Designing a nanobody against general transcription factor IIH subunit 5

How do you grip a surface that is both oily and polar? This site on general transcription factor IIH subunit 5 is built from strands and loops in which hydrophobic side chains lie beside amides, charges and exposed backbone. A binder has to cover the greasy parts while compensating any polar group it takes away from water.

The target sequence: MVNVLKGVLIECDPAMKQFLLYLDEANALGKKFIIQDIDDTHVFVIAELVNVLQERVGELMDQNAFSLTQK

The starting nanobody, 115 residues long: QVQLQESGGGLVQAGGSLRLSCAASGSISDDSLHTWYRQAPGKQREWVATMLFDETLHYASSVEGRFTLSRDNAKNTVYLQMNSLKPEDTAVYYCNLNEDYEQYWGQGTQVTVSS

Backbone model:
Amino acid sequence: MVNVLKGVLIECDPAMKQFLLYLDEANALGKKFIIQDIDDTHVFVIAELVNVLQERVGELMDQNAFSLTQK
Amino acid sequence: QVQLQESGGGLVQAGGSLRLSCAASGSISDDSLHTWYRQAPGKQREWVATMLFDETLHYASSVEGRFTLSRDNAKNTVYLQMNSLKPEDTAVYYCNLNEDYEQYWGQGTQVTVSS
């Protein structure tokens, strides 16, 4: 179902987690992407925005790889 | 407004099993997530497991393989089957429902695992 809340569990270190919260609060993707802040190393993100998030974080951090672990 | 009622907690010996229930009032929408958390005295709340409406399941590494989520849609109830319980599983277990970015919490149910 297209409108079902599809989430991807993101596992990351606490520093990256705070950066993701900052991006979501700052509306950096133009749209809220965090469905639920779970704990210091886990967050549920809207599935359709995961690729955009990975690309945008890579650009902002000048890193080629975004260290997300999808479960 | 949705209200959640947990049940099924209790005292059990290590190696035992319990099944927790989280019953929701009213209909659950297609955009919901059910999450179990637990909190031991003096510790931060810890994520345990999450079920999306499409029944995609996620478990914390500390419980994976021992705990199982399931749902009975006719009763608006999500279950957490806890097997091979350990003393470190002792905590108050909280049911959380995220419906369209609104979170609802139950009051918690105590699980105590004696060694």

All structures and binding changes here are computed predictions, not measurements. Residues are numbered sequentially along each chain, without an antibody numbering scheme.

At the start, the binder's Leu33, in the CDR1 loop, and Thr50, Leu52 and His58, in CDR2, gather around target Phe44. Its framework Trp47 lies against target Leu9, Ile38 and His42, while its Tyr37, Asn96 and Asn98 hydrogen-bond to target Gln36. Each trial mutates the current lead, the best binder design so far.

1. Does binding survive leucine in place of Thr50 and aspartate in place of Leu52? Prediction: yes, and it improves. Leu50 keeps the contact with target Phe44 and also reaches target Ile38, plausibly covering this oily patch better than threonine. Asp52 stays against target Phe44 but leaves target Gly7. Nearby, binder Phe53 meets target Leu5, and binder Thr35 hydrogen-bonds to target Gln36. This trial cannot divide the credit, and both mutations are carried forward.

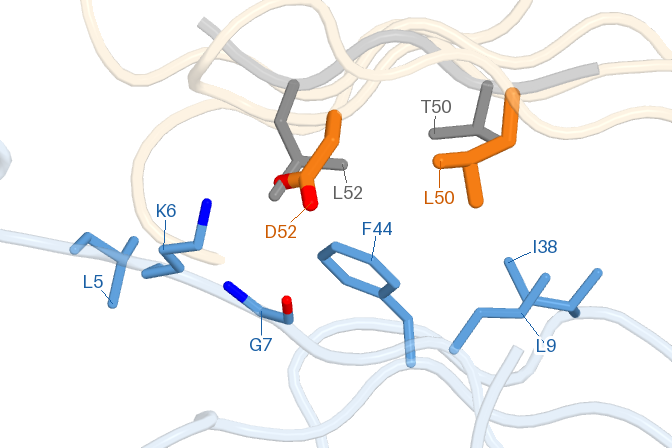
Leucine in place of Thr50 and aspartate in place of Leu52, with old side chains gray, new ones orange and target residues, including Gly7, Ile38 and Phe44, blue. Only one of the repeated predictions is pictured each time, with dashes for its possible hydrogen bonds; the text follows the consensus of the predictions, so the two can differ.

2. How does the variant with aspartate in place of Asn98 compare with the current lead? Prediction: it binds more weakly. In CDR3, Asn98 hydrogen-bonds to target Gln36 and the backbone of target Ile35. Aspartate has a similar shape, but it is charged and lacks the amide's hydrogen-bond donor. That is a possible cause, though the variant cannot be placed reliably on the target. Asn98 stays.

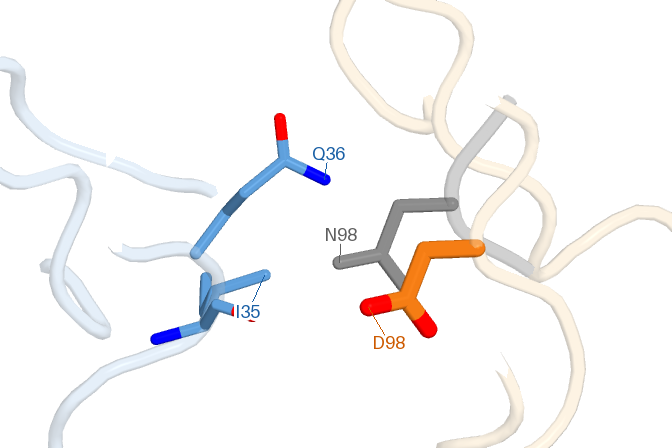
Aspartate in place of Asn98, with target Ile35 and Gln36.

3. Does tryptophan in place of Leu50 strengthen the binder's hold? Prediction: no, binding gets much weaker. Leucine fits against target Ile38 and Phe44, and tryptophan's double ring may be too bulky for that space. No trustworthy bound structure emerges to confirm this, and the mutation is dropped.

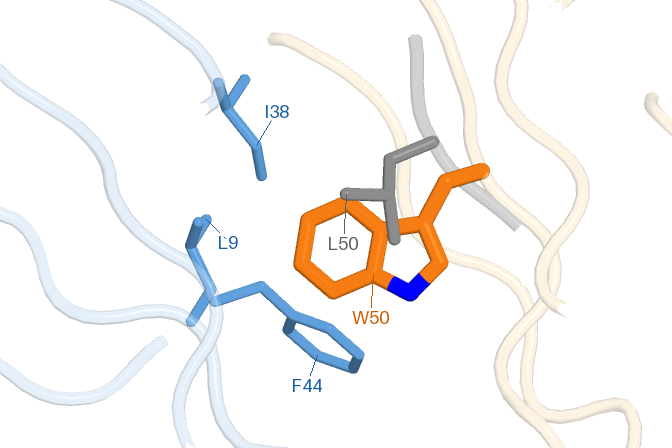
Tryptophan in place of Leu50, with target Leu9, Ile38 and Phe44.

4. True or false: asparagine in place of Thr35 makes a weaker binder? Prediction: false, it makes a stronger one. Either residue at this CDR1 position hydrogen-bonds to target Gln36. Around it, binder Gln103 gains a bond to that glutamine as binder Tyr37 loses one, and binder Leu50 shifts from target Ile38 to Leu9. These exchanges do not clearly explain the gain. Asn35 joins the current lead.

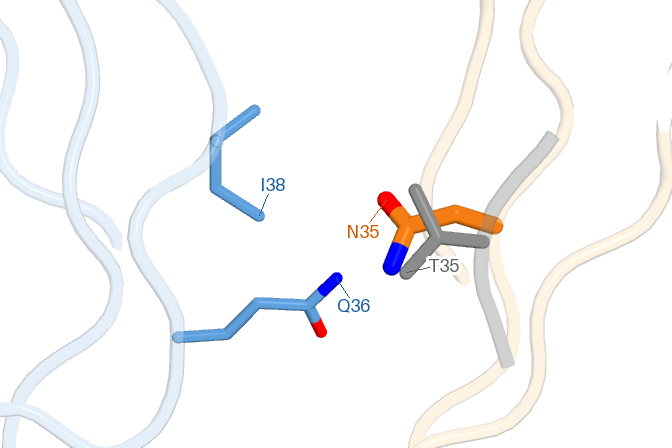
Asparagine in place of Thr35, with target Gln36 and Ile38.

5. With phenylalanine in place of Tyr59, arginine in place of Asn98 and leucine in place of Tyr101, is binding tightened or loosened? Prediction: loosened, by the look of it. Arg98 preserves the bond to the backbone of target Ile35, but Leu101 loses the tyrosine's contact with that residue. Phe59 only grazes target Lys71. The missing aromatic ring in CDR3 may matter, though its effect is not isolated. None of the mutations is kept.

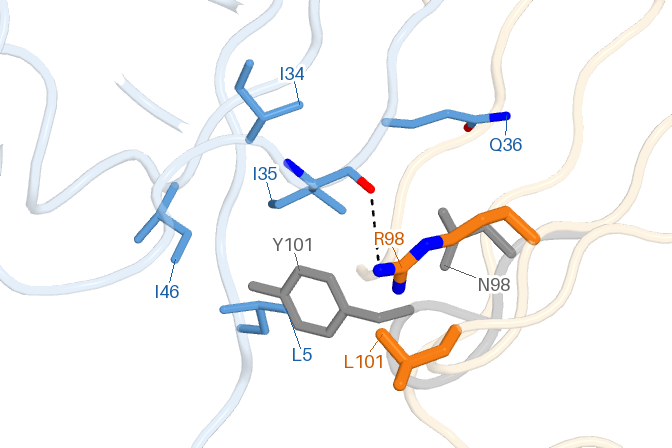
Arginine in place of Asn98 and leucine in place of Tyr101, with target residues including Leu5, Ile35 and Gln36.

6. Does binding survive tyrosine in place of Ser32, methionine in place of Leu33 and tyrosine in place of His58? Prediction: yes, and it improves. Flexible Met33 holds on to target Phe44 and extends to Gln36. Tyr58 adds target Phe44 to the histidine's contacts with target Leu9 and Lys71, while position 32 makes no lasting contact before or after. Binder Asp52 also gains a hydrogen bond to the backbone of target Gly7. Fuller coverage of the phenylalanine may explain the gain, and all three mutations are kept.

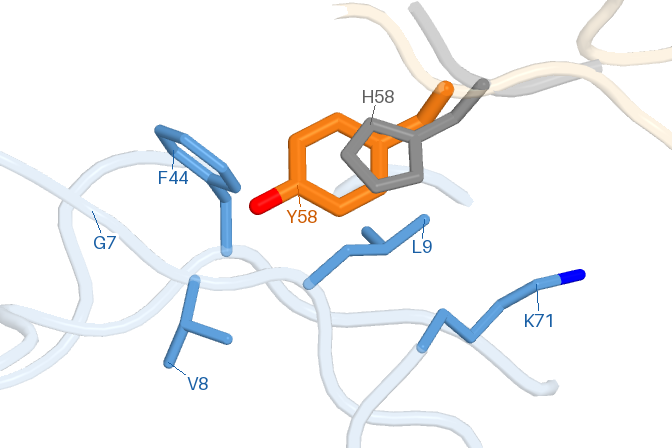
Tyrosine in place of His58, with target residues including Leu9, Phe44 and Lys71.

7. How does the variant with glutamate in place of Leu50, lysine in place of Asn98 and aspartate in place of Glu99 compare with the current lead? Prediction: it binds far more weakly. Its position on the target is uncertain, so the old contacts are the only guide. Glu50 would bring a charge to target Ile38 and Phe44, and Lys98 removes the amide that bonds to target Ile35 and Gln36. Glu99, which only brushes target Val2, seems to have less to lose. The set is discarded.

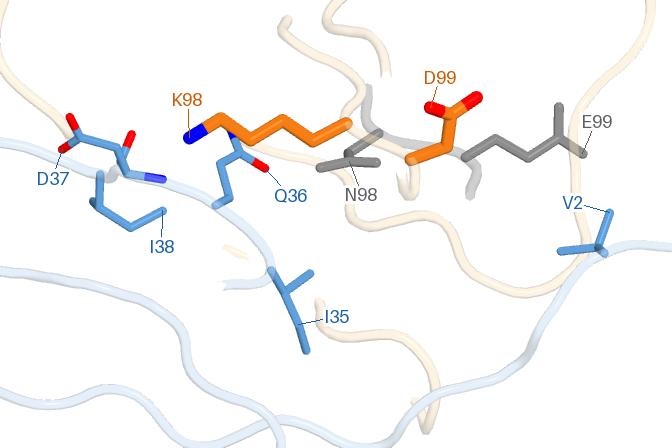
Lysine in place of Asn98 and aspartate in place of Glu99, laid onto the earlier design's pose, with target residues including Val2, Ile35 and Gln36.

8. Do leucine in place of Met33 and threonine in place of Leu50 strengthen the binder's hold? Prediction: no, binding gets much weaker. Leu33 keeps target Phe44 but loses Gln36. The smaller, more polar Thr50 leaves target Phe44 and hardly reaches Ile38, and binder Asp52 loses its bond to target Gly7. Thinner packing is the likely cause, and the current lead stands.

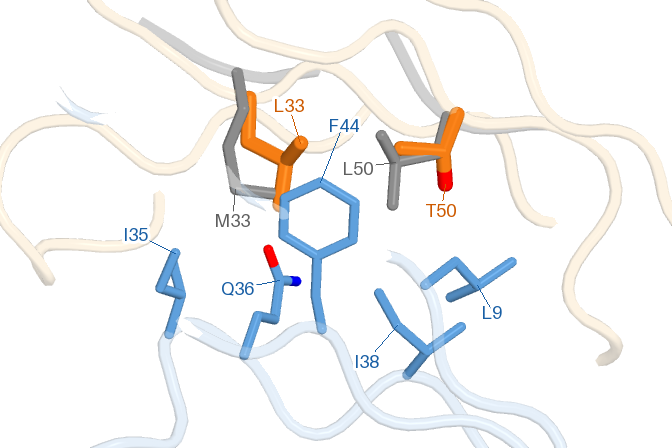
Leucine in place of Met33 and threonine in place of Leu50, with target residues including Gln36, Ile38 and Phe44.

9. True or false: glutamine in place of Glu99 makes a weaker binder? Prediction: false, it makes a stronger one. The glutamate skims target Val2, and the neutral glutamine has no consistent partner, so direct contacts do not explain the result. Elsewhere, binder Asp52 gains a salt bridge to target Lys6, and binder Phe53 trades that lysine for target Ile35. Removing a CDR3 charge may help indirectly. Gln99 is carried forward.

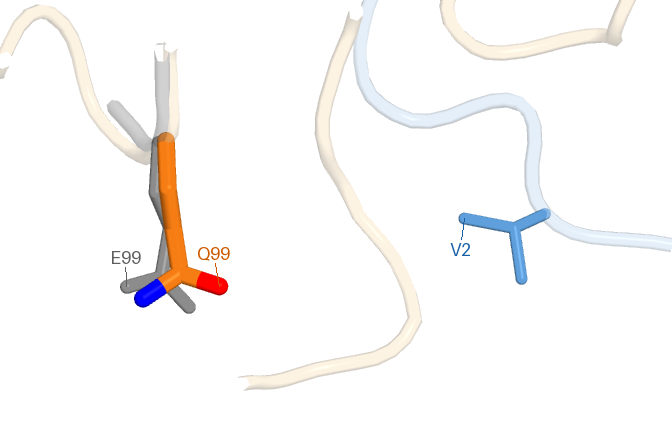
Glutamine in place of Glu99, with target Val2.

10. With isoleucine in place of Asp52 and glutamine in place of Tyr101, is binding tightened or loosened? Prediction: greatly loosened. Isoleucine cannot reproduce the aspartate's polar bonds to target Lys6 and Gly7, and glutamine lacks the ring that rests on target Leu5, Lys32 and Ile35. Either loss could be responsible, and there is no dependable model of this complex. Both mutations are dropped.

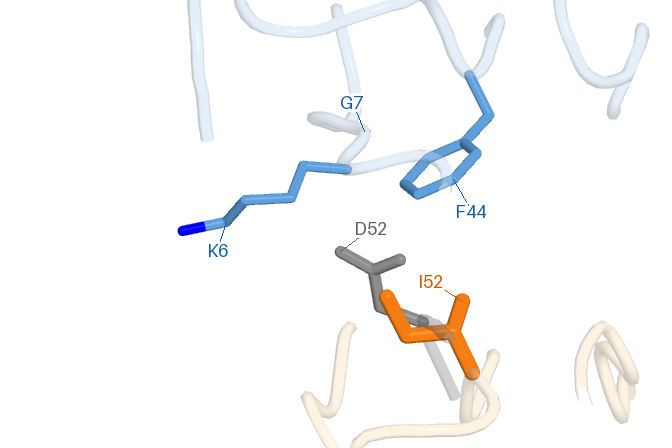
Isoleucine in place of Asp52, with target Lys6, Gly7 and Phe44.

11. Does binding survive leucine in place of Asp52 intact? Prediction: no, it weakens sharply. Leucine still touches target Phe44, but the salt bridge to target Lys6 and the backbone bond to target Gly7 disappear. Binder Leu50 and Phe53 lose hydrophobic contacts too. This single mutation suggests that the carboxylate both grips the target and positions the rest of CDR2. Asp52 stays.

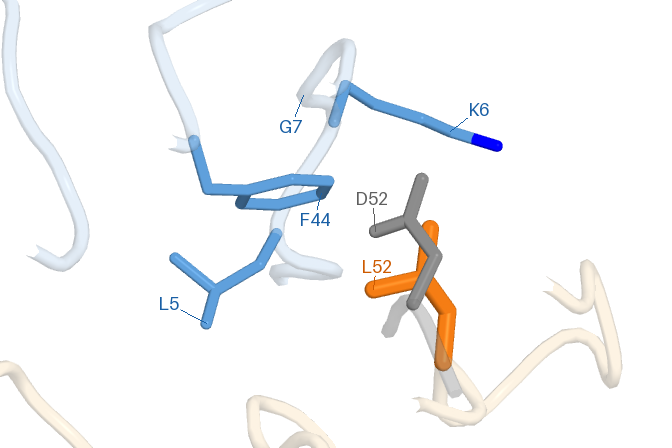
Leucine in place of Asp52, with target Leu5, Lys6, Gly7 and Phe44.

12. How does the variant with leucine in place of Met33 compare with the current lead? Prediction: it binds more weakly. Both side chains lie against target Gln36 and Phe44, so the contacts offer no clear reason. Unbranched methionine may simply adapt better to the surface, and it is retained.

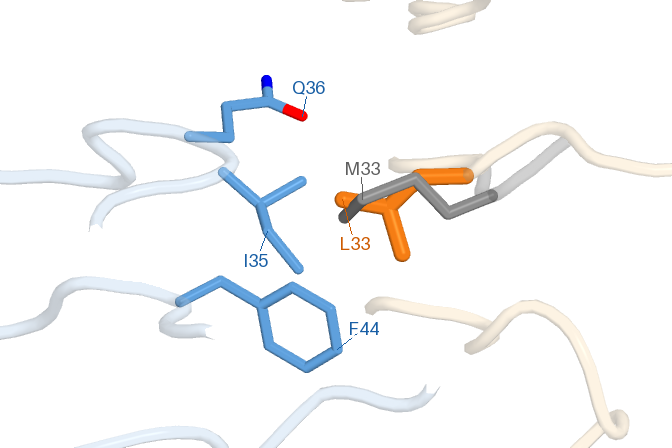
Leucine in place of Met33, with target Ile35, Gln36 and Phe44.

13. Does phenylalanine in place of Leu50 strengthen the binder's hold? Prediction: no, binding gets weaker. The ring still meets target Ile38 and Phe44, but binder Asp52 loses its bonds to target Lys6 and Gly7, and binder Asp54 loses its packing against the lysine. The extra bulk seems to disturb these neighbours, so Leu50 remains.

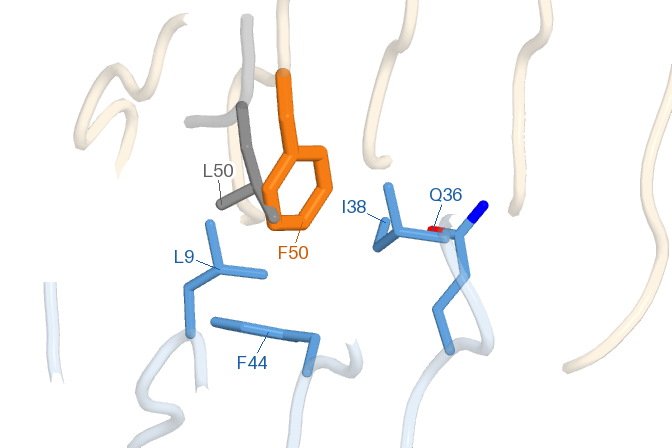
Phenylalanine in place of Leu50, with target Leu9, Gln36, Ile38 and Phe44.

14. True or false: isoleucine in place of Leu50 makes a weaker binder? Prediction: true, a much weaker one. Isoleucine keeps target Ile38 and Phe44 and even adds Leu9. However, binder Tyr37 swaps its bond to the backbone of target Ile38 for one to Gln36, and binder Tyr58 leaves target Lys71. Branching nearer the backbone may alter the fit, though the contacts hardly account for so large a loss. The current lead is unchanged.

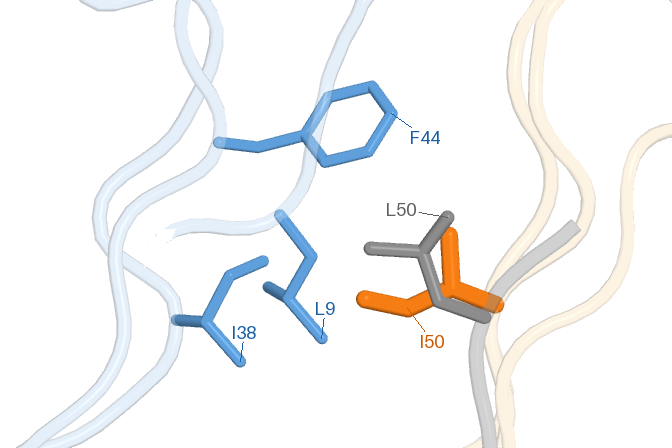
Isoleucine in place of Leu50, with target Leu9, Ile38 and Phe44.

15. With proline in place of Asn96, is binding tightened or loosened? Prediction: loosened, and by a lot. The hydrogen bond from this CDR3 position to target Gln36 vanishes, with no stable contact replacing it. Proline also restricts the backbone, and the loss of the salt bridge between binder Asp52 and target Lys6 hints at a wider shift. Asn96 is retained.

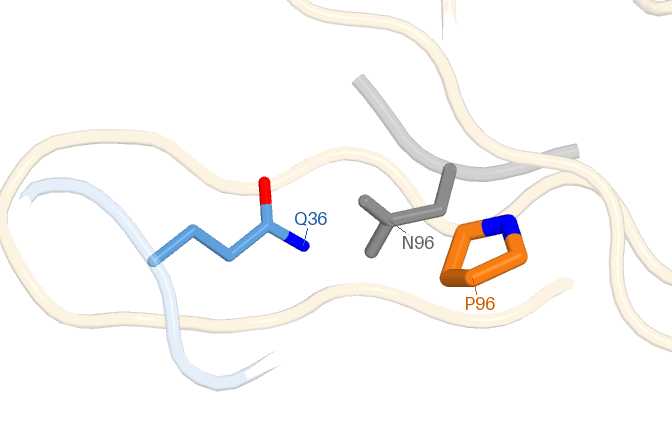
Proline in place of Asn96, with target Gln36.

16. Does binding survive asparagine in place of Phe53 intact? Prediction: no, it weakens. The CDR2 ring covers target Leu5 and Ile35, whereas the small amide only grazes target Val4 and Leu5. New hydrogen bonds, including one from binder Asp31 to the backbone of target Val4, apparently do not repay the lost hydrophobic contact. Phe53 stays.

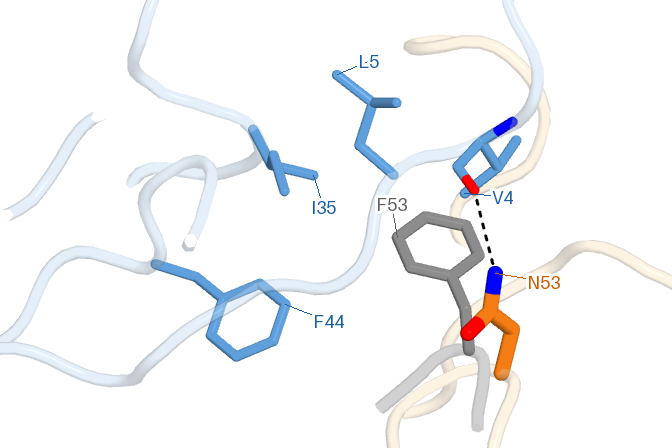
Asparagine in place of Phe53, with target Val4, Leu5, Ile35 and Phe44.

17. How does the variant with leucine in place of Met33, threonine in place of Asn35 and leucine in place of Asp52 compare with the current lead? Prediction: it binds far more weakly. Contacts change little at positions 33 and 35, but Leu52 gives up the bonds to target Lys6 and Gly7, and binder Phe53 slips off target Leu5 and Ile35. The resemblance to trial 11 suggests that losing the aspartate is a major cause. These mutations are set aside.

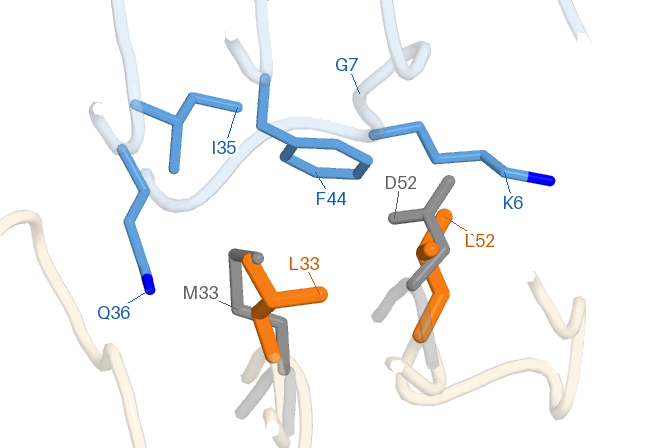
Leucine in place of both Asp52 and Met33, with target residues including Lys6, Gly7, Gln36 and Phe44.

The best design overall comes from trial 9 and is predicted to bind far better than the start, with a confidently modelled interface. It carries the new residues Tyr32, Met33, Asn35, Leu50, Asp52, Tyr58 and Gln99.

Its sequence: QVQLQESGGGLVQAGGSLRLSCAASGSISDDYMHNWYRQAPGKQREWVALMDFDETLYYASSVEGRFTLSRDNAKNTVYLQMNSLKPEDTAVYYCNLNQDYEQYWGQGTQVTVSS

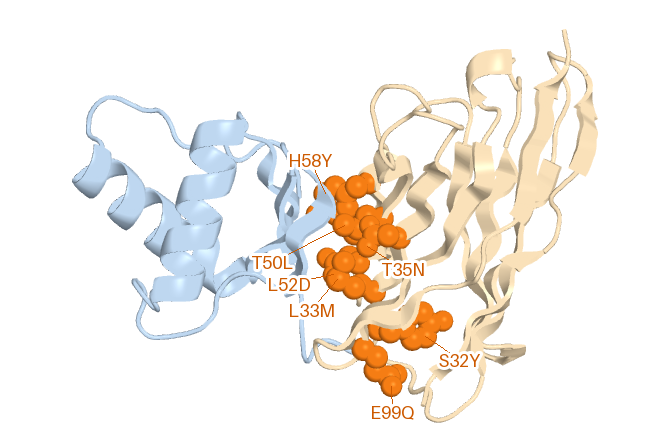
The whole final complex, with the target pale blue, the binder pale orange and side chains that differ from the start as orange spheres.

So what does this target want? Over its Leu9, Ile38 and Phe44, the predictions favor closely fitted hydrophobic and aromatic side chains: the binder's Met33, Trp47, Leu50 and Tyr58. They also favor rings at binder positions 53 and, less certainly, 101 to cover target Leu5 and Ile35.

For the polar groups, they favor aspartate at binder position 52, pairing with target Lys6 and the Gly7 backbone, while binder Asp54 and Thr56 also engage the lysine. Amides at binder positions 96, 98 and 103 hydrogen-bond to target Gln36, and binder Tyr37 and Asn98 bond to the backbone of the same strand. Binder Asn35 and Gln99 are preferred too, for less obvious reasons.

The predictions argue against a hydrophobic residue at binder position 52, a small polar one at 53, proline at 96 or a charge at 98. At position 50, being oily is not enough: both larger rings and leucine's own isomer, isoleucine, are predicted to weaken binding.